# Designing a minibinder for ribosomal protein S9

An isoleucine lies exposed on a strand of bacterial 30S ribosomal protein S9, a greasy side chain on a surface rich in arginine and lysine. That surface is the target of a 64-residue helical minibinder.

Target sequence: MVKGIKNLKYYQAIGRRKEAVARVRLYLVGSNKTASIKNPMTGSSLKISQGEIYVNGKLISQLFPRQIDKARYLVPLKITNNEDRFAISILVQGGGKNGQLEAIIHGLARAIEKVDHDQYRPTLKKHGLLTRDPRVRERRKVGMGGKARRKKQSPKR

Starting binder: DKEKMRRAWKAFTKLMDALDDLRDELGDDEEIEDFMIELFDDYHDFMMEQVGPEFIDFPNSQDD

All structures and binding outcomes here are computational estimates, and none has been measured. Each candidate carries mutations in the binder and is compared with the parent, the best design so far.

## Facing the target's strands and basic rim

Problem: What does F40Y+D41K do in helix 2?

Solution: It is predicted to be very harmful. In the parent, Phe40 rests on target Val21, Arg23, Leu91 and Gln93, while Asp41 forms salt bridges with target Arg23 and Arg25. Lysine plausibly repels those arginines, but the candidate has no reliable pose, and tyrosine may share the blame.

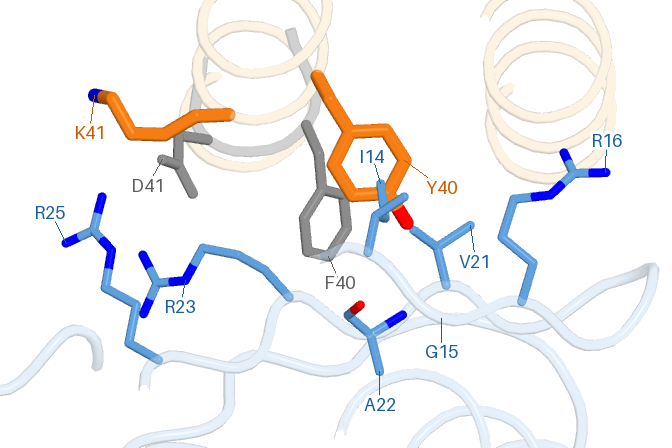
F40Y+D41K is laid onto the parent's pose near target Val21, Arg23 and Arg25, with old side chains gray, new ones orange and target residues blue. These views use one predicted model apiece and draw its polar contacts as dashes; the discussion ignores those that don't recur across predictions.

Problem: How does D41Y+F58M fare?

Solution: The prediction is a harmful change. Tyr41 gives up both salt bridges and only grazes target Arg23 and Lys38. In helix 3, Met58 loses a faint contact with target Gly95, and the pose shifts. The lost charge pairing is a possible cause.

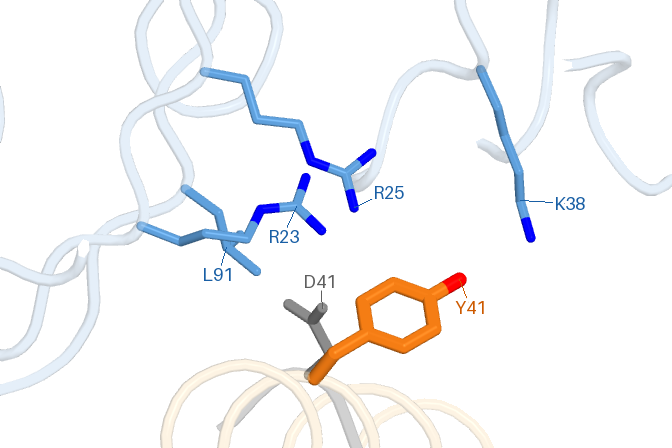
D41Y is shown with target Arg23, Arg25 and Lys38.

Problem: What follows from D17E+N60D?

Solution: The pair is predicted to be harmless, and the parent stays. In helix 1, the longer Glu17 keeps its charge but loses the salt bridge to target Arg16. Asp60 drops a marginal contact with target Leu63. That bridge seems dispensable here.

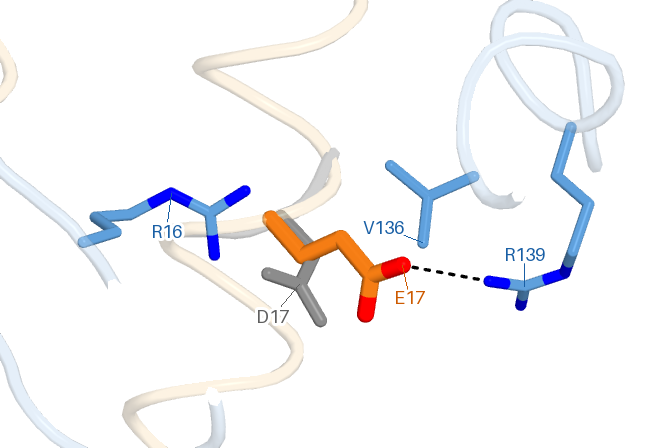
D17E appears near target Arg16, with the parent laid onto the new pose.

Problem: What is the effect of E30I+F40W?

Solution: This candidate is predicted to be harmful. Position 30 has no steady contact before or after. Trp40 gains target Ala22 but leaves Gln93, the pose shifts, and binder Asp28 loses its bridge to target Arg110. The larger ring may push the binder out of register.

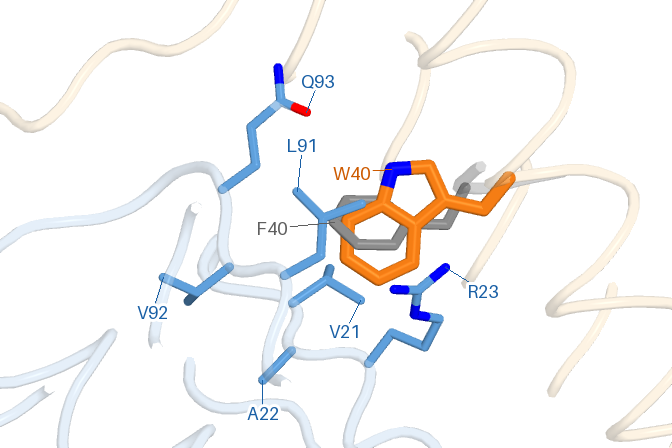
F40W is shown among target Val21, Ala22, Arg23, Leu91 and Gln93.

Problem: How does helix 2 respond to I37L+F40G?

Solution: A very harmful effect is predicted. The parent's Ile37 covers target Gln12, Ala13, Ile14 and Arg23, a turn away from binder Phe40. The candidate cannot be placed with confidence. Glycine removes the ring and tends to destabilize helices, though leucine may also contribute.

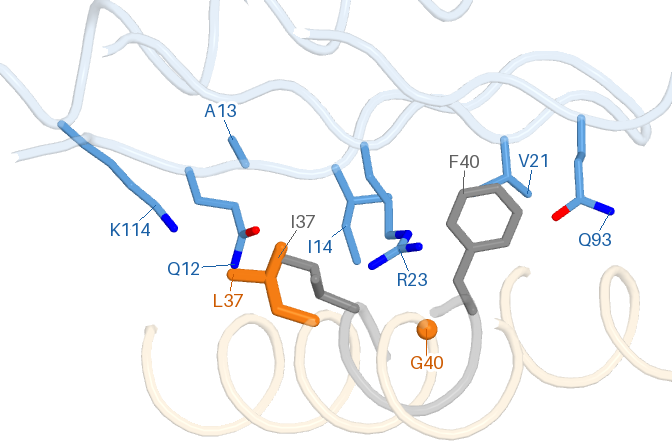
I37L+F40G is shown with target Ile14, Val21 and Arg23.

Problem: What happens with R23I+Y43A?

Solution: It is predicted to be severely harmful. In the parent, binder Arg23 sits near the like charge of target Arg110, and Tyr43 only brushes target Gln93. These contacts do not explain the result, and no dependable pose emerges. Either residue might support the binder's own fold.

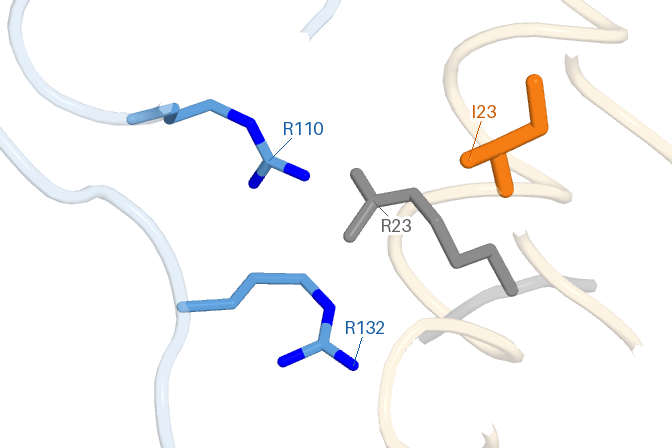
R23I is laid onto the parent's pose near target Arg110 and Arg132.

## Helices 1 and 3 on the flanks

Problem: What does D20E+F55Y bring?

Solution: The pair is predicted to be helpful and becomes the parent. Asp20 bridges to target Arg16 alone, whereas the longer Glu20 reaches both Arg16 and Arg132. Tyr55 still lies against target Gln93 and adds a backbone hydrogen bond to it. The pose shifts, and binder Asp34 gains a hydrogen bond to target Gln12. Either mutation could be responsible.

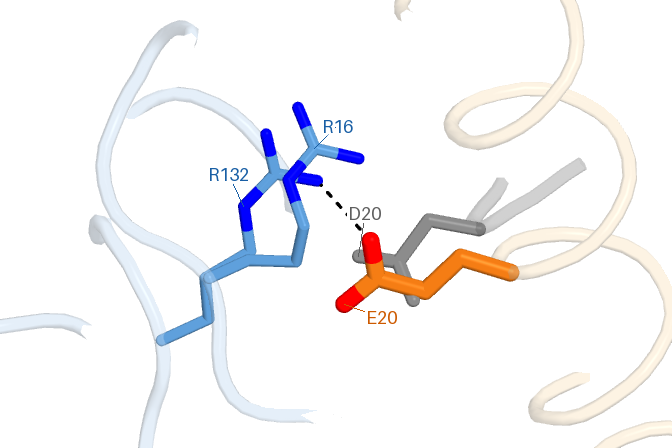
D20E is shown with target Arg16 and Arg132.

Problem: How does I56V+P59I affect helix 3?

Solution: A helpful effect is predicted, and both mutations carry forward. Val56 keeps the contact with target Met41. Where Pro59 only skims target Gly95, Ile59 nestles against Met41 and Gln93, plausibly burying more nonpolar surface. In the shifted pose, binder Tyr55 trades its earlier contacts with target Gln93 for a side-chain hydrogen bond.

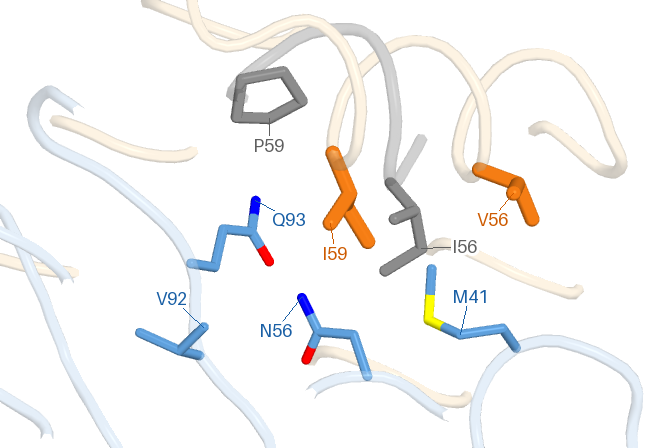
I56V+P59I appears near target Met41 and Gln93, with the parent laid onto the new pose.

## Around target Ile14 and Met41

Problem: What comes of D34I+I37W?

Solution: It is predicted to be very harmful. Ile34 loses the hydrogen bond to target Gln12. Trp37 keeps isoleucine's partners and adds target Arg25, while binder Phe40 exchanges target Gln93 for Ile14. Touching more residues need not mean fitting better, and the bulky ring may crowd this patch.

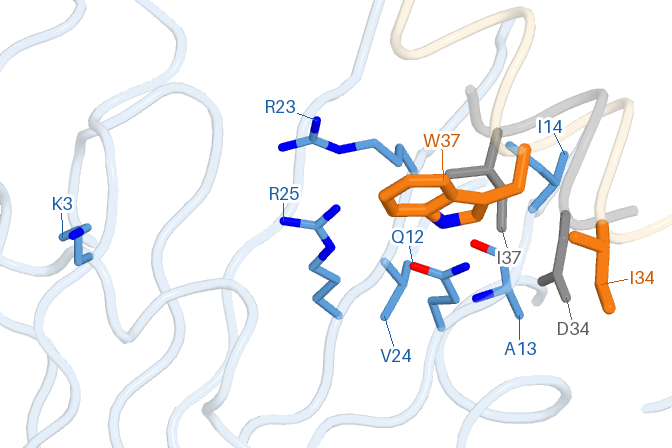
D34I+I37W is shown with target Gln12, Ile14, Arg23 and Arg25.

Problem: What does E33D+V56D do?

Solution: The change is predicted to be harmful. Glu33 lies against target Ile14, hydrogen bonds to its backbone and bridges to Arg110 and Lys114. The shorter Asp33 keeps only the Arg110 bridge. Asp56 meanwhile puts a charge against nonpolar target Met41, so both mutations may carry a cost.

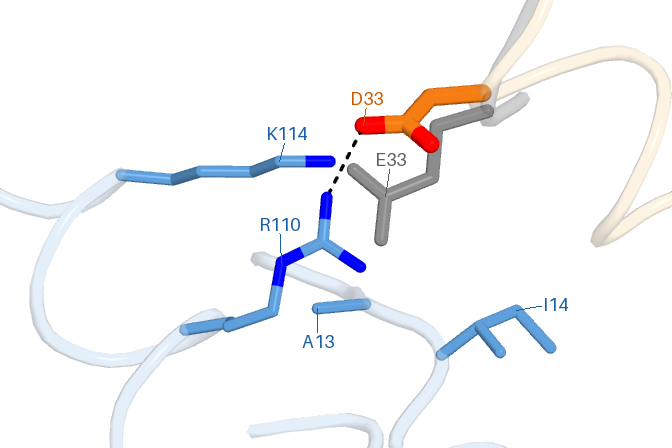
E33D is shown with target Ile14, Arg110 and Lys114.

Problem: How does T13V+E33M compare with the parent?

Solution: It is predicted to be helpful and takes over as parent. Val13, like threonine, touches target Glu19. Met33 gives up glutamate's polar bonds and lies along target Ala13, Ile14 and Arg110. Binder Met16 now reaches target Ile14, and Glu20 bridges to target Arg110 in place of Arg16. Better burial of Ile14 is a reasonable inference, though neither mutation is tested alone.

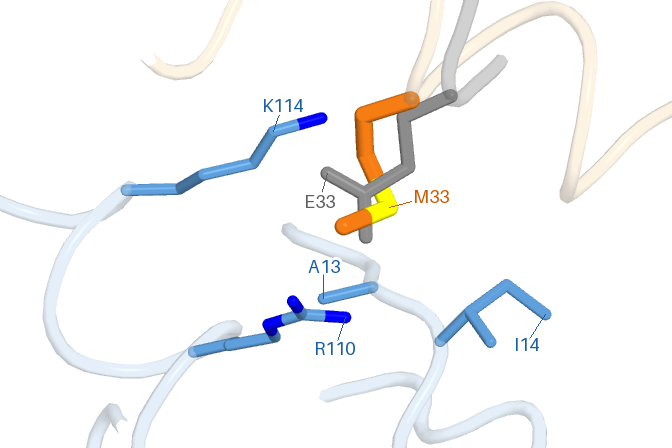
E33M is shown with target Ala13, Ile14 and Arg110.

Problem: What is the result of F58Y+I59L?

Solution: The prediction is strongly harmful. In the parent, Phe58 grazes target Gln93, and Ile59 sits against Met41 and Gln93 of the target. The candidate has no trustworthy pose, so contacts cannot explain why such conservative changes cost so much.

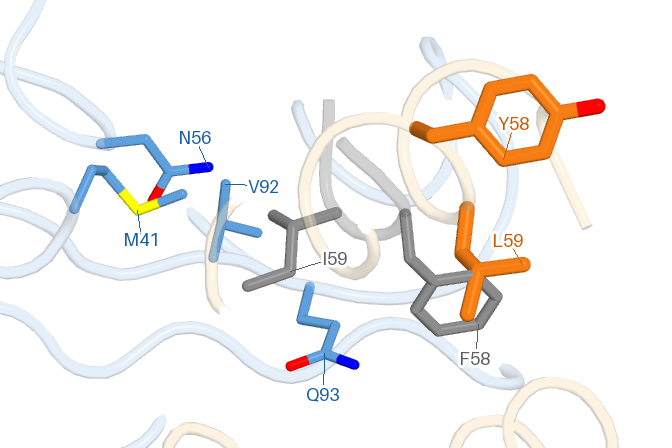
F58Y+I59L is laid onto the parent's pose near target Met41 and Gln93.

## The acidic positions, their neighbors and the tail

Problem: What happens with E20V+E30G?

Solution: This pair is predicted to be very harmful. In the current parent, Glu20 bridges to target Arg110 and Glu30 to target Lys114. Both bridges vanish, as does the one from binder Asp21 to target Arg132, and Val20 hardly reaches the target. The basic rim probably needs acidic partners.

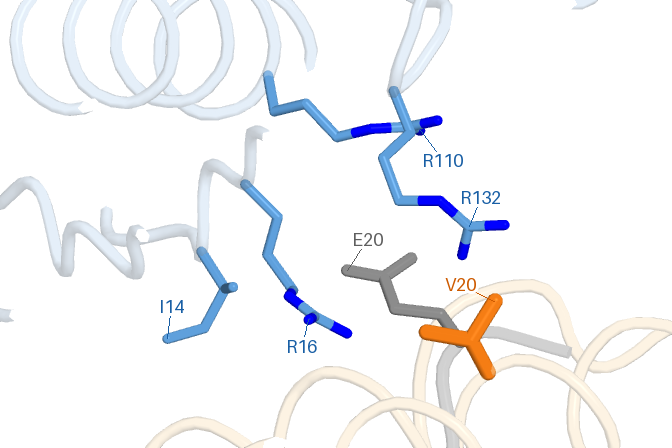
E20V is shown with target Arg16, Arg110 and Arg132.

Problem: How does D17N+M33A fare?

Solution: A harmful effect is predicted. Asn17 replaces the salt bridge to target Arg16 with a hydrogen bond, and Ala33 loses methionine's packing against target Ala13, Ile14 and Arg110. Lost charge, lost bulk or both may matter.

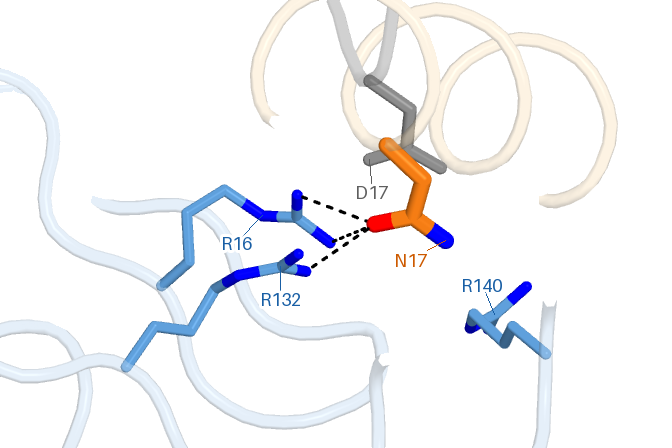
D17N is shown with target Arg16 and Arg132.

Problem: What does D34E+D63E change?

Solution: It is predicted to be neutral and is not kept. Glu34 retains the bridge to target Lys114 and adds a hydrogen bond to Gln12. In the tail, Glu63 swaps a faint contact with target Lys97 for a backbone hydrogen bond with Gly96. These extra bonds bring no evident gain.

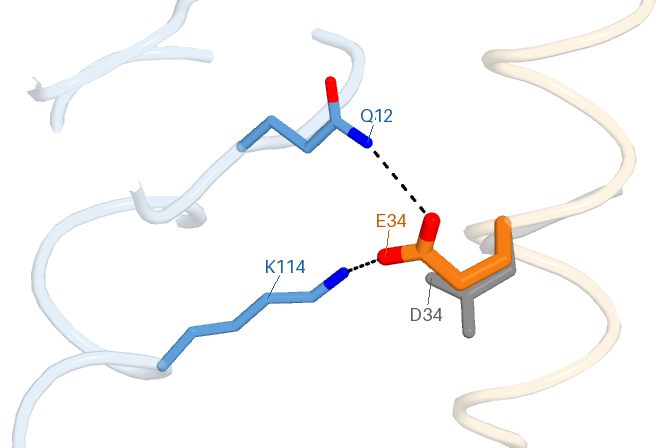
D34E is shown with target Gln12 and Lys114.

Problem: And what of D41S+D63E?

Solution: The pair is predicted to be harmless, leaving the parent in place. Ser41 loses the bridges to target Arg23 and Arg25 but hydrogen bonds to Arg23, while Glu63 finds no steady partner. A small polar residue apparently suffices at 41, so charge loss alone may not explain the earlier tyrosine result.

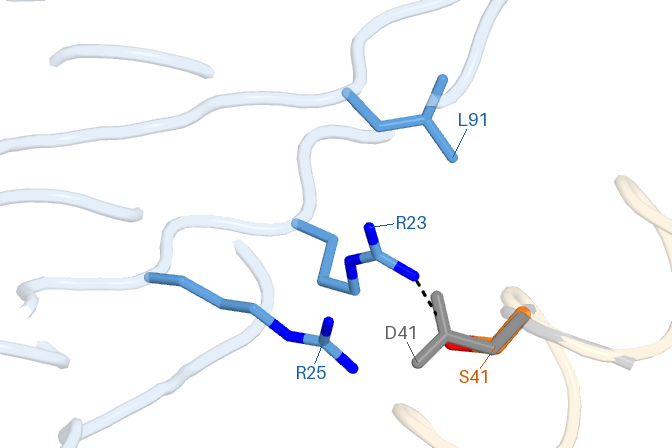
D41S is shown with target Arg23, Arg25 and Leu91.

Problem: What is the effect of M33V+I37L?

Solution: It is predicted to be very harmful. Val33 loses methionine's packing and only brushes target Lys114, while Leu37 loses target Arg23. Binder Met16 also leaves target Ile14. All these binder side chains are nonpolar, which suggests that reach and shape count too.

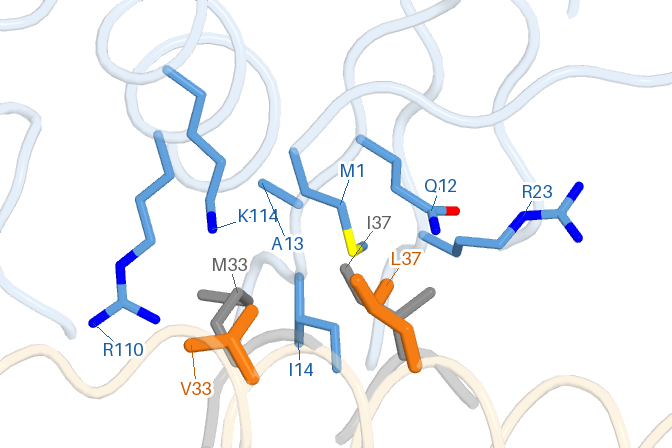
M33V+I37L is shown with target Ile14, Arg23, Arg110 and Lys114.

Problem: What follows from D17W+D63S?

Solution: The predicted effect is harmful. Trp17 trades the salt bridge to target Arg16 for packing against Arg16 and Lys18 and a hydrogen bond to the Lys18 backbone. Ser63, like aspartate, scarcely meets the target. Together with the glutamate and asparagine candidates, this suggests that position 17 prefers a negative charge.

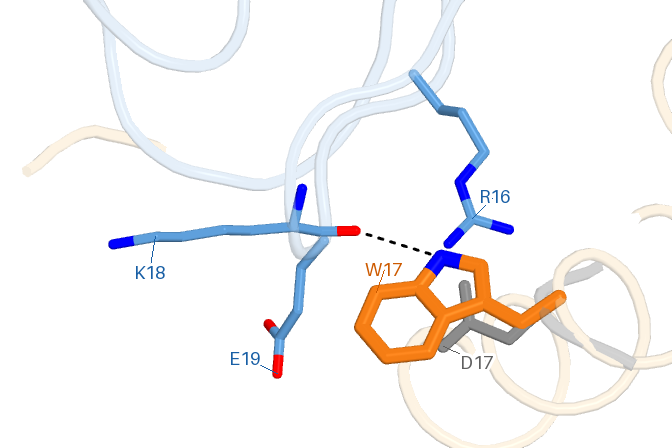
D17W is shown with target Arg16, Lys18 and Glu19.

Problem: How does D21E+D63N compare?

Solution: It is predicted to make little difference and is not adopted. Glu21 loses the bridge to target Arg132. Asn63 goes from a glancing contact with target Lys97 to a hydrogen bond with Gln100, and binder Gln62 bonds to the backbone of target Gly94. The gains and the loss may cancel.

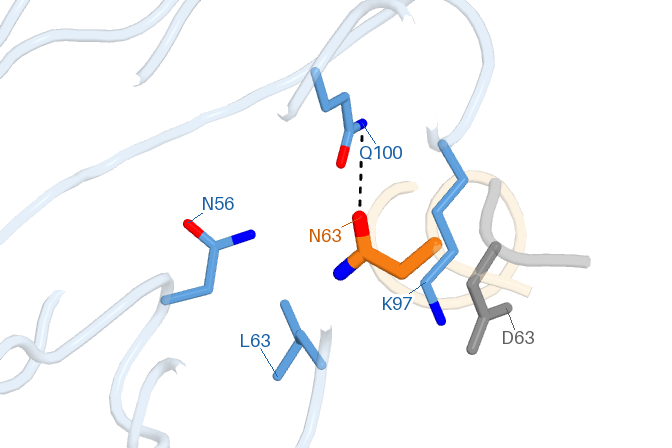
D63N is shown with target Lys97 and Gln100.

## The whole interface

The best design carries T13V+D20E+E33M+F55Y+I56V+P59I. It is predicted to be far better than the start, with a confidently modelled interface.

Final binder: DKEKMRRAWKAFVKLMDALEDLRDELGDDEEIMDFMIELFDDYHDFMMEQVGPEYVDFINSQDD

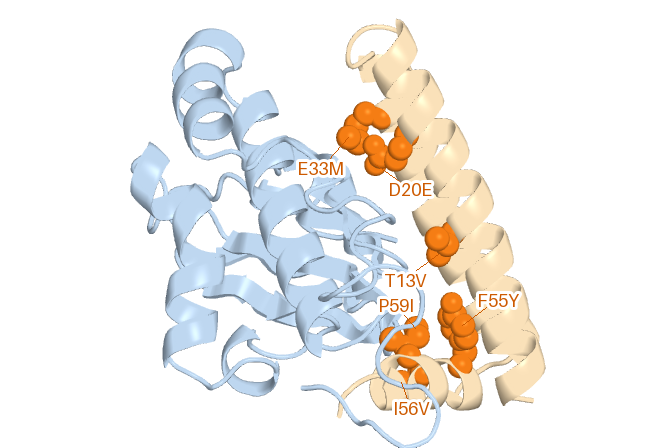
The final complex shows the target in pale blue and the binder in pale orange, with side chains that differ from the start as orange spheres.

The predictions favor a closely fitted nonpolar center. Binder Met33, Ile37 and Phe40, supported by Met16 and Met36, cover the strands around target Ile14. Position 33 appears to suit a long, flexible side chain, 37 an isoleucine and 40 a phenyl ring. On one flank, Val56 and Ile59 cover target Met41, and Tyr55 hydrogen bonds to target Gln93.

Around that center, the predictions favor acids at binder positions 17, 20, 30 and 34, facing target Arg16, Arg110, Arg132 and Lys114. Position 41 accepts aspartate or serine, and tail position 63 seems tolerant. Because mutations come in pairs, each preference is an inference. The predictions disfavor shortening position 33, reshaping 37 or 40, placing lysine or a large ring at 41, setting a charge against target Met41, and stripping the acids that face the basic rim.